# Reading a nanobody interface on a YolD-like protein

The binder, a nanobody, covers a mixed surface of the YolD-like protein: a helical face bearing both hydrophobic and acidic side chains, and a neighbouring loop flanked by strands.

Target sequence: MENQSWGTPKIEGRGMVKWQPFASLPEQFIGISEMINDLNKVPKPIVSEDMWEQIERGLIHSMQTHEEILISYYRDGLIHDMYINVQHIEPMLKTIYCTDAFGLNTEFKFDELINMY

Starting binder sequence: EVQLVESGGGLVQAGGSLRLSCAASGSIGLLNVMGWYRQAPGKQRVVVASITYGGSTNYSNSVKGRFTISRDNAKNTVYLQMNSLKPEDTAVYYCWLDTFPPTDYWGQGTQVTVSS

In silico complex, binder last:
């Protein structure tokens, strides 16, 4: 769904309509938040072969140099951006182990990655 | 499109050795896993051994100490050295490649038969 809101951005993790007021309410509003997220969901983007090569190189570069990289990933129907530092890549588990901007552990499956900046 | 070409199967007496080879054609990238599965008659295909691009290996318990997996990254080729073969190792052995992005490729299989 394309949404050019009237001063309200799409729900992409930030904005006045990220539904923080709804999330502060108990379980009666959890269903409303999920319903709004469903309206903003997009199909998984098709990632070009050139982009896959760029992602692969960027992941290896971040792991070797300890440099932060900016990625986009697709999860639960939504596209997210995140700065990460790659700590370990485990091809047997198809998993990339990272730290986020706060130093907290996070991980991605290979097939969740769709872009690298 | 990647193609896997296996060789090295055959008939061998128990206690003998065979070496399987599998070459991948085309570009397979860096973050890949190569390995071997086998399928005995009437059974499901199961993992035998795997090796990452960086050389990390994994073996099923039934082959540890007898089989050795290795790879030559310049040739995109994986090898399985099978020593101390037993009749229960009789199976069709399939070369396997898993790439980044995740896509499984399979060889056509090579028969290994271990006679008593």

Numbering runs sequentially along each chain rather than by an antibody scheme. Every structure and outcome here is computed, and none comes from an experiment. Each variant mutates the binder and is compared with the working design, the best so far, which is initially the starting sequence.

## CDR1 and CDR3 against the helical face and Lys94

Is predicted binding lower or higher after mutating glycine 29 to isoleucine and aspartate 98 to leucine?

Result: Much lower. Gly29 in CDR1 only grazes the target's Glu56, while Asp98 in CDR3 forms a salt bridge with the target's Lys94. Leucine cannot pair with that charge, but the variant has no reliable pose and either mutation could contribute.

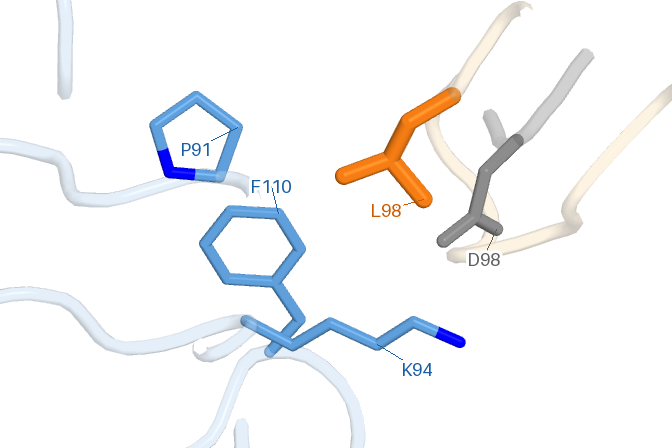
Aspartate 98 to leucine near the target's Pro91, Lys94 and Phe110, with the old side chain gray, the new one orange and target residues blue. These views use one predicted model apiece and draw its polar contacts as dashes; the text counts only contacts that most of the models share.

Were the binder to carry valine 33 to tyrosine and phenylalanine 100 to serine, how would it fare?

Result: Likely on par with the working design, which stays. Tyr33 in CDR1 rests on the target's Pro91 and Met92, as valine does. Phe100 in CDR3 lies against the target's Trp52, Ile55, Glu56, Leu59 and Phe110, and serine trades that packing for hydrogen bonds to Trp52 and Glu56. The binder's Asp98 and Pro102 also lose some packing. The new bonds or the larger tyrosine may compensate.

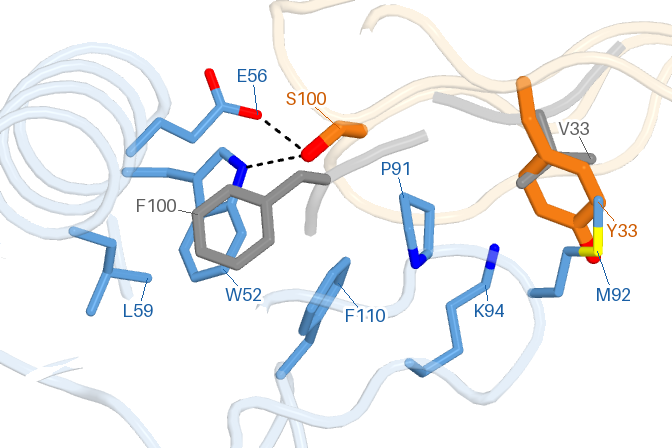
Valine 33 to tyrosine and phenylalanine 100 to serine, with the target's Trp52, Glu56, Pro91 and Met92.

Do leucine 31 to tyrosine and phenylalanine 100 to valine bring stronger predicted binding?

Result: No, it weakens sharply. Leu31 in CDR1 sits against the target's Glu56, Ile60 and Ile89, and its backbone hydrogen-bonds to Glu56. Tyrosine may be too bulky there, and valine offers neither phenylalanine's reach nor serine's hydroxyl. With no dependable pose, both ideas remain inferences.

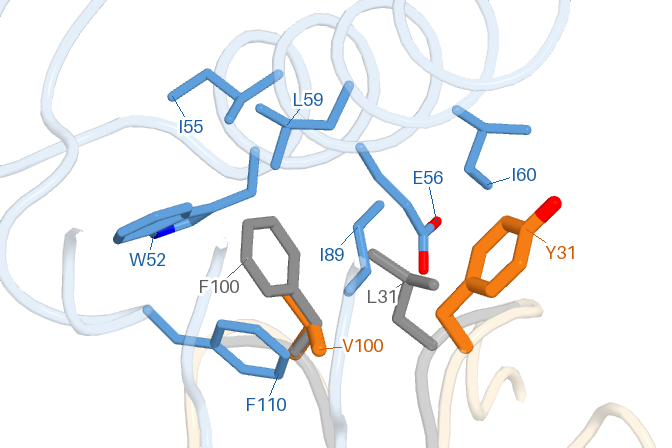
Leucine 31 to tyrosine and phenylalanine 100 to valine, laid onto the earlier design's pose near the target's Trp52, Glu56, Ile60 and Ile89.

Is modelled binding lower or higher after glycine 29 to lysine and phenylalanine 100 to isoleucine?

Result: Far lower. Lysine might seem suited to the target's nearby Glu56, but no trustworthy arrangement emerges. Losing glycine's flexibility or the flat ring at position 100 could each be responsible.

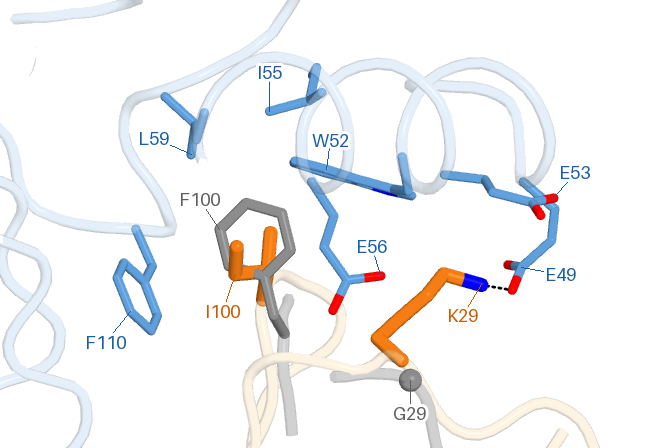
Glycine 29 to lysine and phenylalanine 100 to isoleucine, with the target's Trp52, Glu56 and Phe110.

How would the binder fare with aspartate 98 to leucine alone?

Result: Likely worse than the working design. This mutation is enough to leave the pose uncertain, which suggests that the salt bridge to the target's Lys94 helps hold the binder in place. The drop is smaller than when Ile29 accompanies it, so that mutation probably adds a cost.

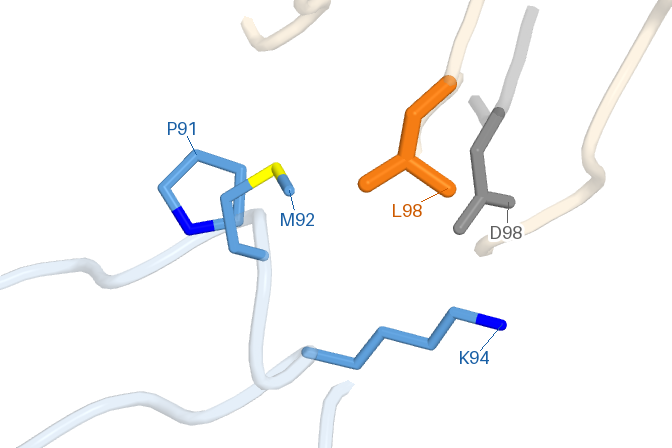
Aspartate 98 to leucine beside the target's Pro91, Met92 and Lys94.

## CDR2 beside the target's loop

Do tyrosine 53 to arginine and serine 56 to glycine strengthen predicted binding?

Result: Yes, and this becomes the working design. Tyr53 leans on the target's Pro91, whereas arginine finds no lasting partner. Gly56 just brushes the target's Met92, where serine has no stable contact, and the binder's Leu30 loses its packing against the target's Glu56. These contacts do not explain the gain, and neither mutation can be credited alone.

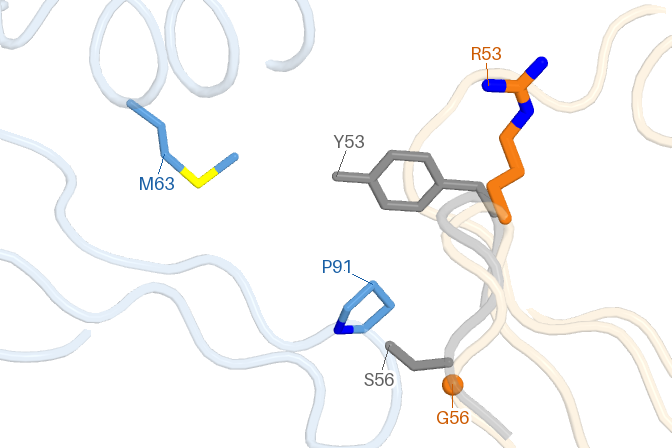
Tyrosine 53 to arginine and serine 56 to glycine, with the target's Met63 and Pro91.

## The sites around Phe110 and Met92

With the new CDR2, is predicted binding lower or higher after glycine 29 to lysine and phenylalanine 100 to isoleucine?

Result: Far lower again. The CDR2 mutations do not rescue this pair, which once more removes the ring from the target's hydrophobic patch and yields no reliable pose.

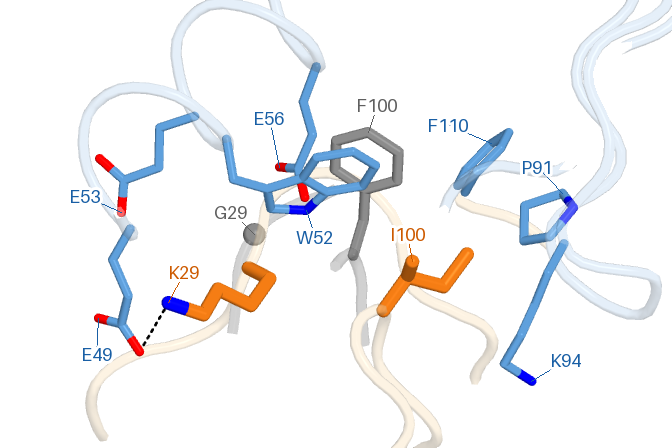
Glycine 29 to lysine and phenylalanine 100 to isoleucine near the target's Trp52, Glu56, Lys94 and Phe110.

Were the binder to carry threonine 52 to serine and phenylalanine 100 to isoleucine, how would it fare?

Result: Likely much worse. The binder's Thr52 in CDR2 contacts the target's Pro91 and Met92, and serine lacks its methyl group. No convincing pose forms. Isoleucine at 100 now accompanies large drops with different partners, which casts suspicion on it without isolating it.

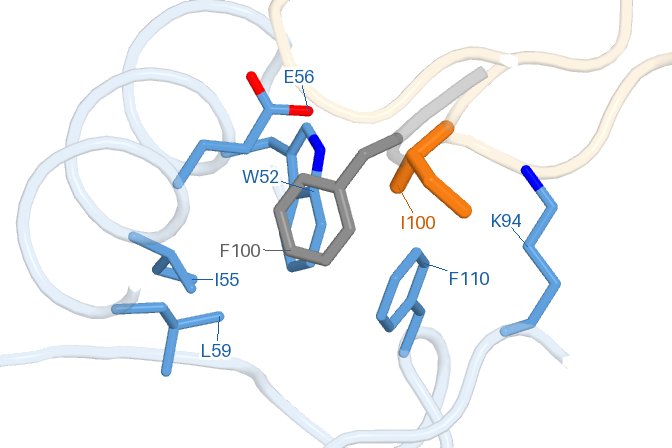
Phenylalanine 100 to isoleucine among the target's Trp52, Ile55, Glu56, Leu59 and Phe110.

Does phenylalanine 100 to leucine alone bring stronger computed binding?

Result: No, it weakens. Leucine still meets the target's Trp52, Glu56 and Phe110 but no longer reaches Ile55 or Leu59. Added packing by the binder's Leu30 and Pro102 does not make up the difference. A smaller hydrophobic side chain seems to fill this site less well, while lacking the hydrogen bonds serine can offer.

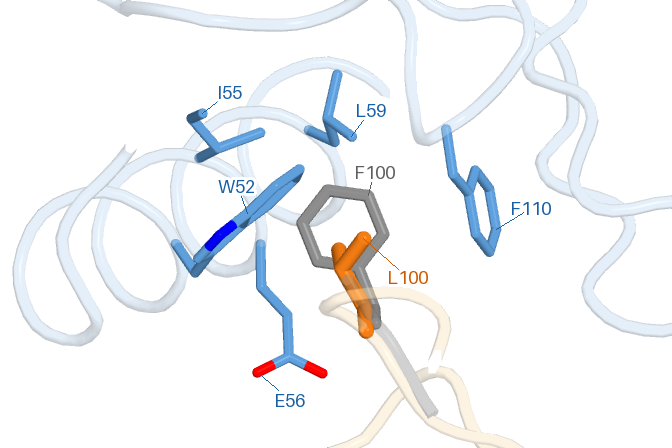
Phenylalanine 100 to leucine, with the target's Trp52, Ile55, Leu59 and Phe110.

Is predicted binding lower or higher after valine 33 to serine and aspartate 98 to serine?

Result: Much lower, with no dependable pose. The variant gives up both a nonpolar surface against the target's Pro91 and Met92 and the charge that pairs with Lys94. Either loss could matter.

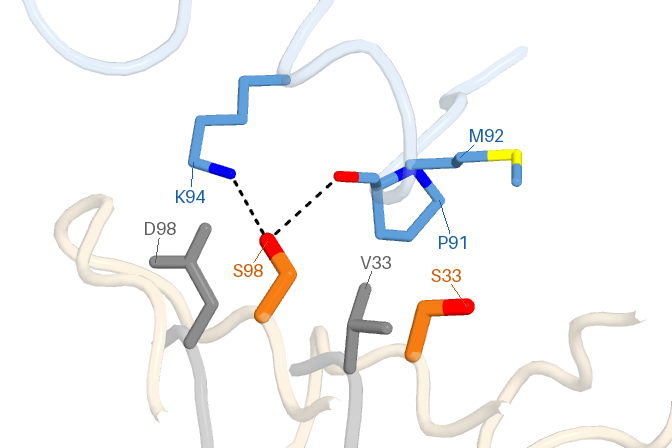
Valine 33 to serine and aspartate 98 to serine beside the target's Pro91, Met92 and Lys94.

How would the binder fare with valine 33 to aspartate and isoleucine 51 to phenylalanine?

Result: Likely far worse. Aspartate would put a charge against the target's nonpolar Pro91 and Met92. Ile51 in CDR2 hardly reaches Met92, so a ring there might instead disturb the binder's own packing. The pose is too uncertain to tell.

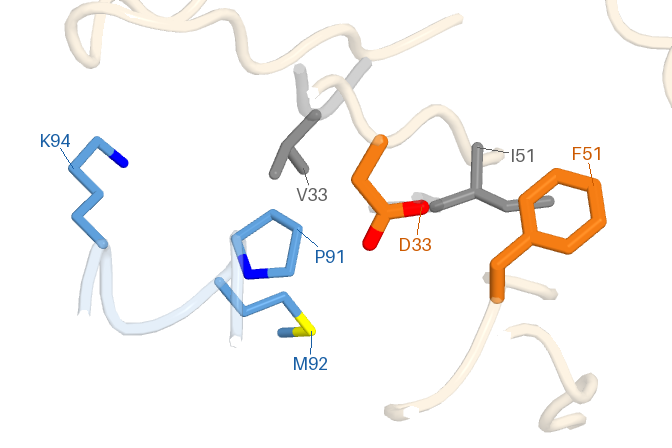
Valine 33 to aspartate and isoleucine 51 to phenylalanine near the target's Pro91, Met92 and Lys94.

## CDR3 around Trp52 and the neighbouring contacts

Does proline 101 to leucine bring stronger predicted binding?

Result: Yes, much stronger, and the mutation joins the working design. Proline touches the target's Trp52, while leucine lies against both Trp52 and Glu49. The binder's Pro102 also exchanges the target's Phe110 for Trp52. The gain may come from the added reach, or from releasing proline's constraint so that CDR3 settles around the tryptophan.

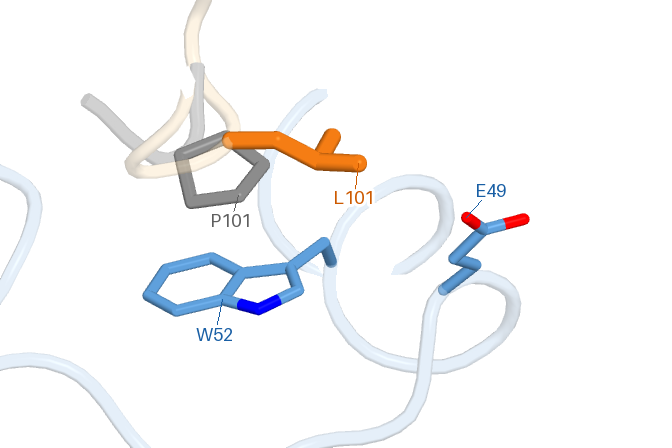
Proline 101 to leucine beside the target's Glu49 and Trp52.

Is modelled binding lower or higher after valine 33 to lysine and aspartate 98 to glutamate?

Result: Lower. Glutamate keeps the salt bridge to the target's Lys94 and adds packing there. Lys33 lies along the target's Met92 and hydrogen-bonds to its backbone, but loses Pro91. The binder's Asn58 also replaces Ser50 against Met92. Leaving Pro91 may be the cost, though the longer acid could contribute.

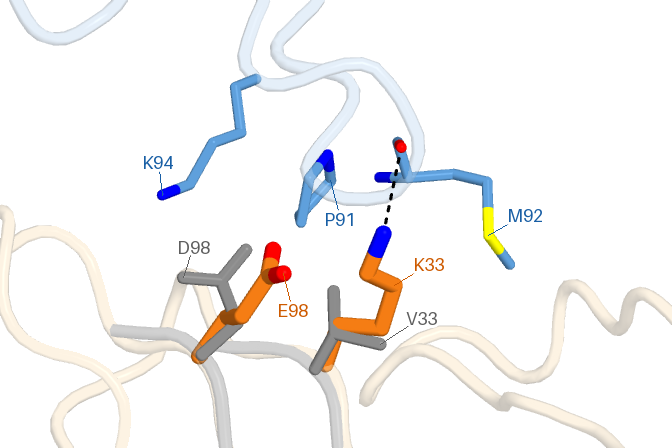
Valine 33 to lysine and aspartate 98 to glutamate, with the target's Pro91, Met92 and Lys94.

Were the binder to carry threonine 99 to lysine and leucine 101 to alanine, how would it fare?

Result: Likely better, and both mutations carry forward. Lys99 keeps threonine's backbone hydrogen bond to the target's Lys94 and adds a salt bridge to Glu49. Ala101 lets go of Glu49 but stays on Trp52. Charge pairing plausibly suits this acid better than leucine's packing does, and alanine may make room for it.

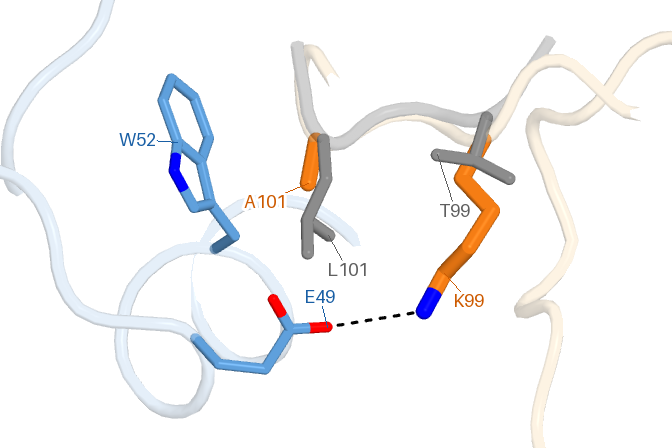
Threonine 99 to lysine and leucine 101 to alanine near the target's Glu49 and Trp52.

Does proline 102 to leucine strengthen computed binding?

Result: No, it weakens. Leucine keeps proline's contact with the target's Trp52 and adds Asp111, but the backbone of the binder's Lys99 loses its hydrogen bond to the target's Lys94. Proline's rigidity may hold CDR3 in the shape that bond needs.

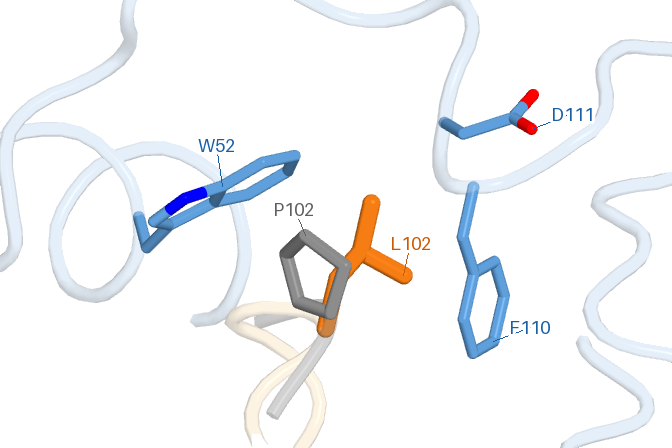
Proline 102 to leucine, with the target's Trp52, Phe110 and Asp111.

Is predicted binding lower or higher after leucine 31 to proline?

Result: Far lower, and the pose becomes unreliable. Proline has no backbone NH to donate to the target's Glu56 and less reach toward Ile60 and Ile89. It may also distort CDR1.

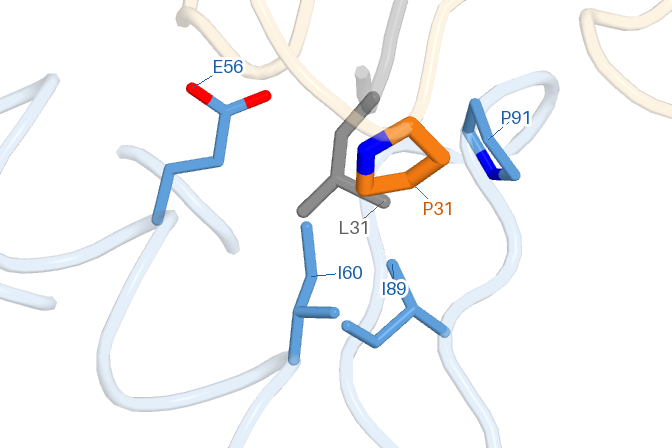
Leucine 31 to proline beside the target's Glu56, Ile60 and Ile89.

How would the binder fare with glycine 29 to arginine and proline 102 to tryptophan?

Result: Likely much worse. Arg29 forms a salt bridge with the target's Glu49 and presses against Glu56, while Trp102 leaves the target's Trp52 for Lys94 and Asp111. As with leucine at 102, the backbone bond from the binder's Lys99 to Lys94 disappears. New contacts apparently cannot offset an altered loop, although the mutations' effects are not separated.

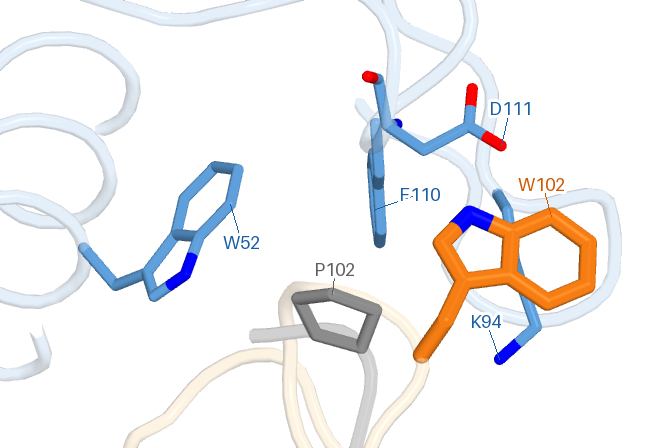
Proline 102 to tryptophan near the target's Trp52, Lys94, Phe110 and Asp111.

Does lysine 99 to asparagine bring stronger predicted binding?

Result: No, it weakens. The shorter, neutral asparagine loses both the salt bridge to the target's Glu49 and the backbone bond to Lys94, which it now only skims. This supports a role for lysine in the earlier gain.

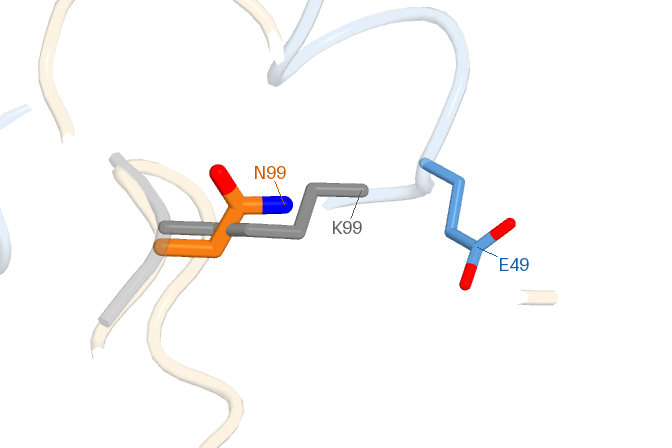
Lysine 99 to asparagine beside the target's Glu49.

## The whole interface

The best design overall carries tyrosine 53 to arginine, serine 56 to glycine, threonine 99 to lysine and proline 101 to alanine. It has a confidently modelled interface and is predicted to bind far better than the start.

Final binder sequence: EVQLVESGGGLVQAGGSLRLSCAASGSIGLLNVMGWYRQAPGKQRVVVASITRGGGTNYSNSVKGRFTISRDNAKNTVYLQMNSLKPEDTAVYYCWLDKFAPTDYWGQGTQVTVSS

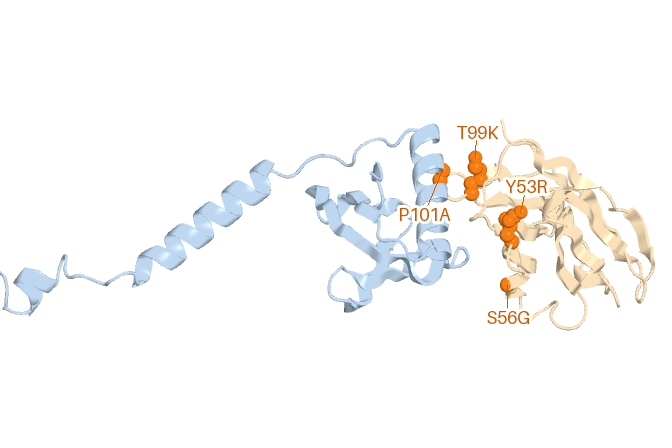
The final complex, with the target pale blue, the binder pale orange and side chains that differ from the start shown as orange spheres.

The predictions favor a binder that covers the target's hydrophobic patches and pairs with the charges beside them. In CDR3, that means Phe100 across the target's Trp52, Ile55, Leu59 and Phe110, an acid at 98 for Lys94, and lysine at 99 for Glu49. They prefer leucine to proline at 101, with alanine serving alongside Lys99, but keep proline at 102.

In CDR1, they favor Leu31 against the target's Ile60 and Ile89, with the backbones of Leu30 and Leu31 bonded to Glu56. The binder's Val33, Ser50 and Thr52 cover the target's Pro91 and Met92 loop, while Arg53 and Gly56 are favored together for reasons the contacts leave unclear.

The predictions argue against proline at 31, a neutral residue at 98 and aliphatic replacements at 100, where serine breaks even in its pairing with Tyr33. Larger residues at 29 and small polar or charged ones at 33 also look unfavorable, though they appear only alongside other mutations.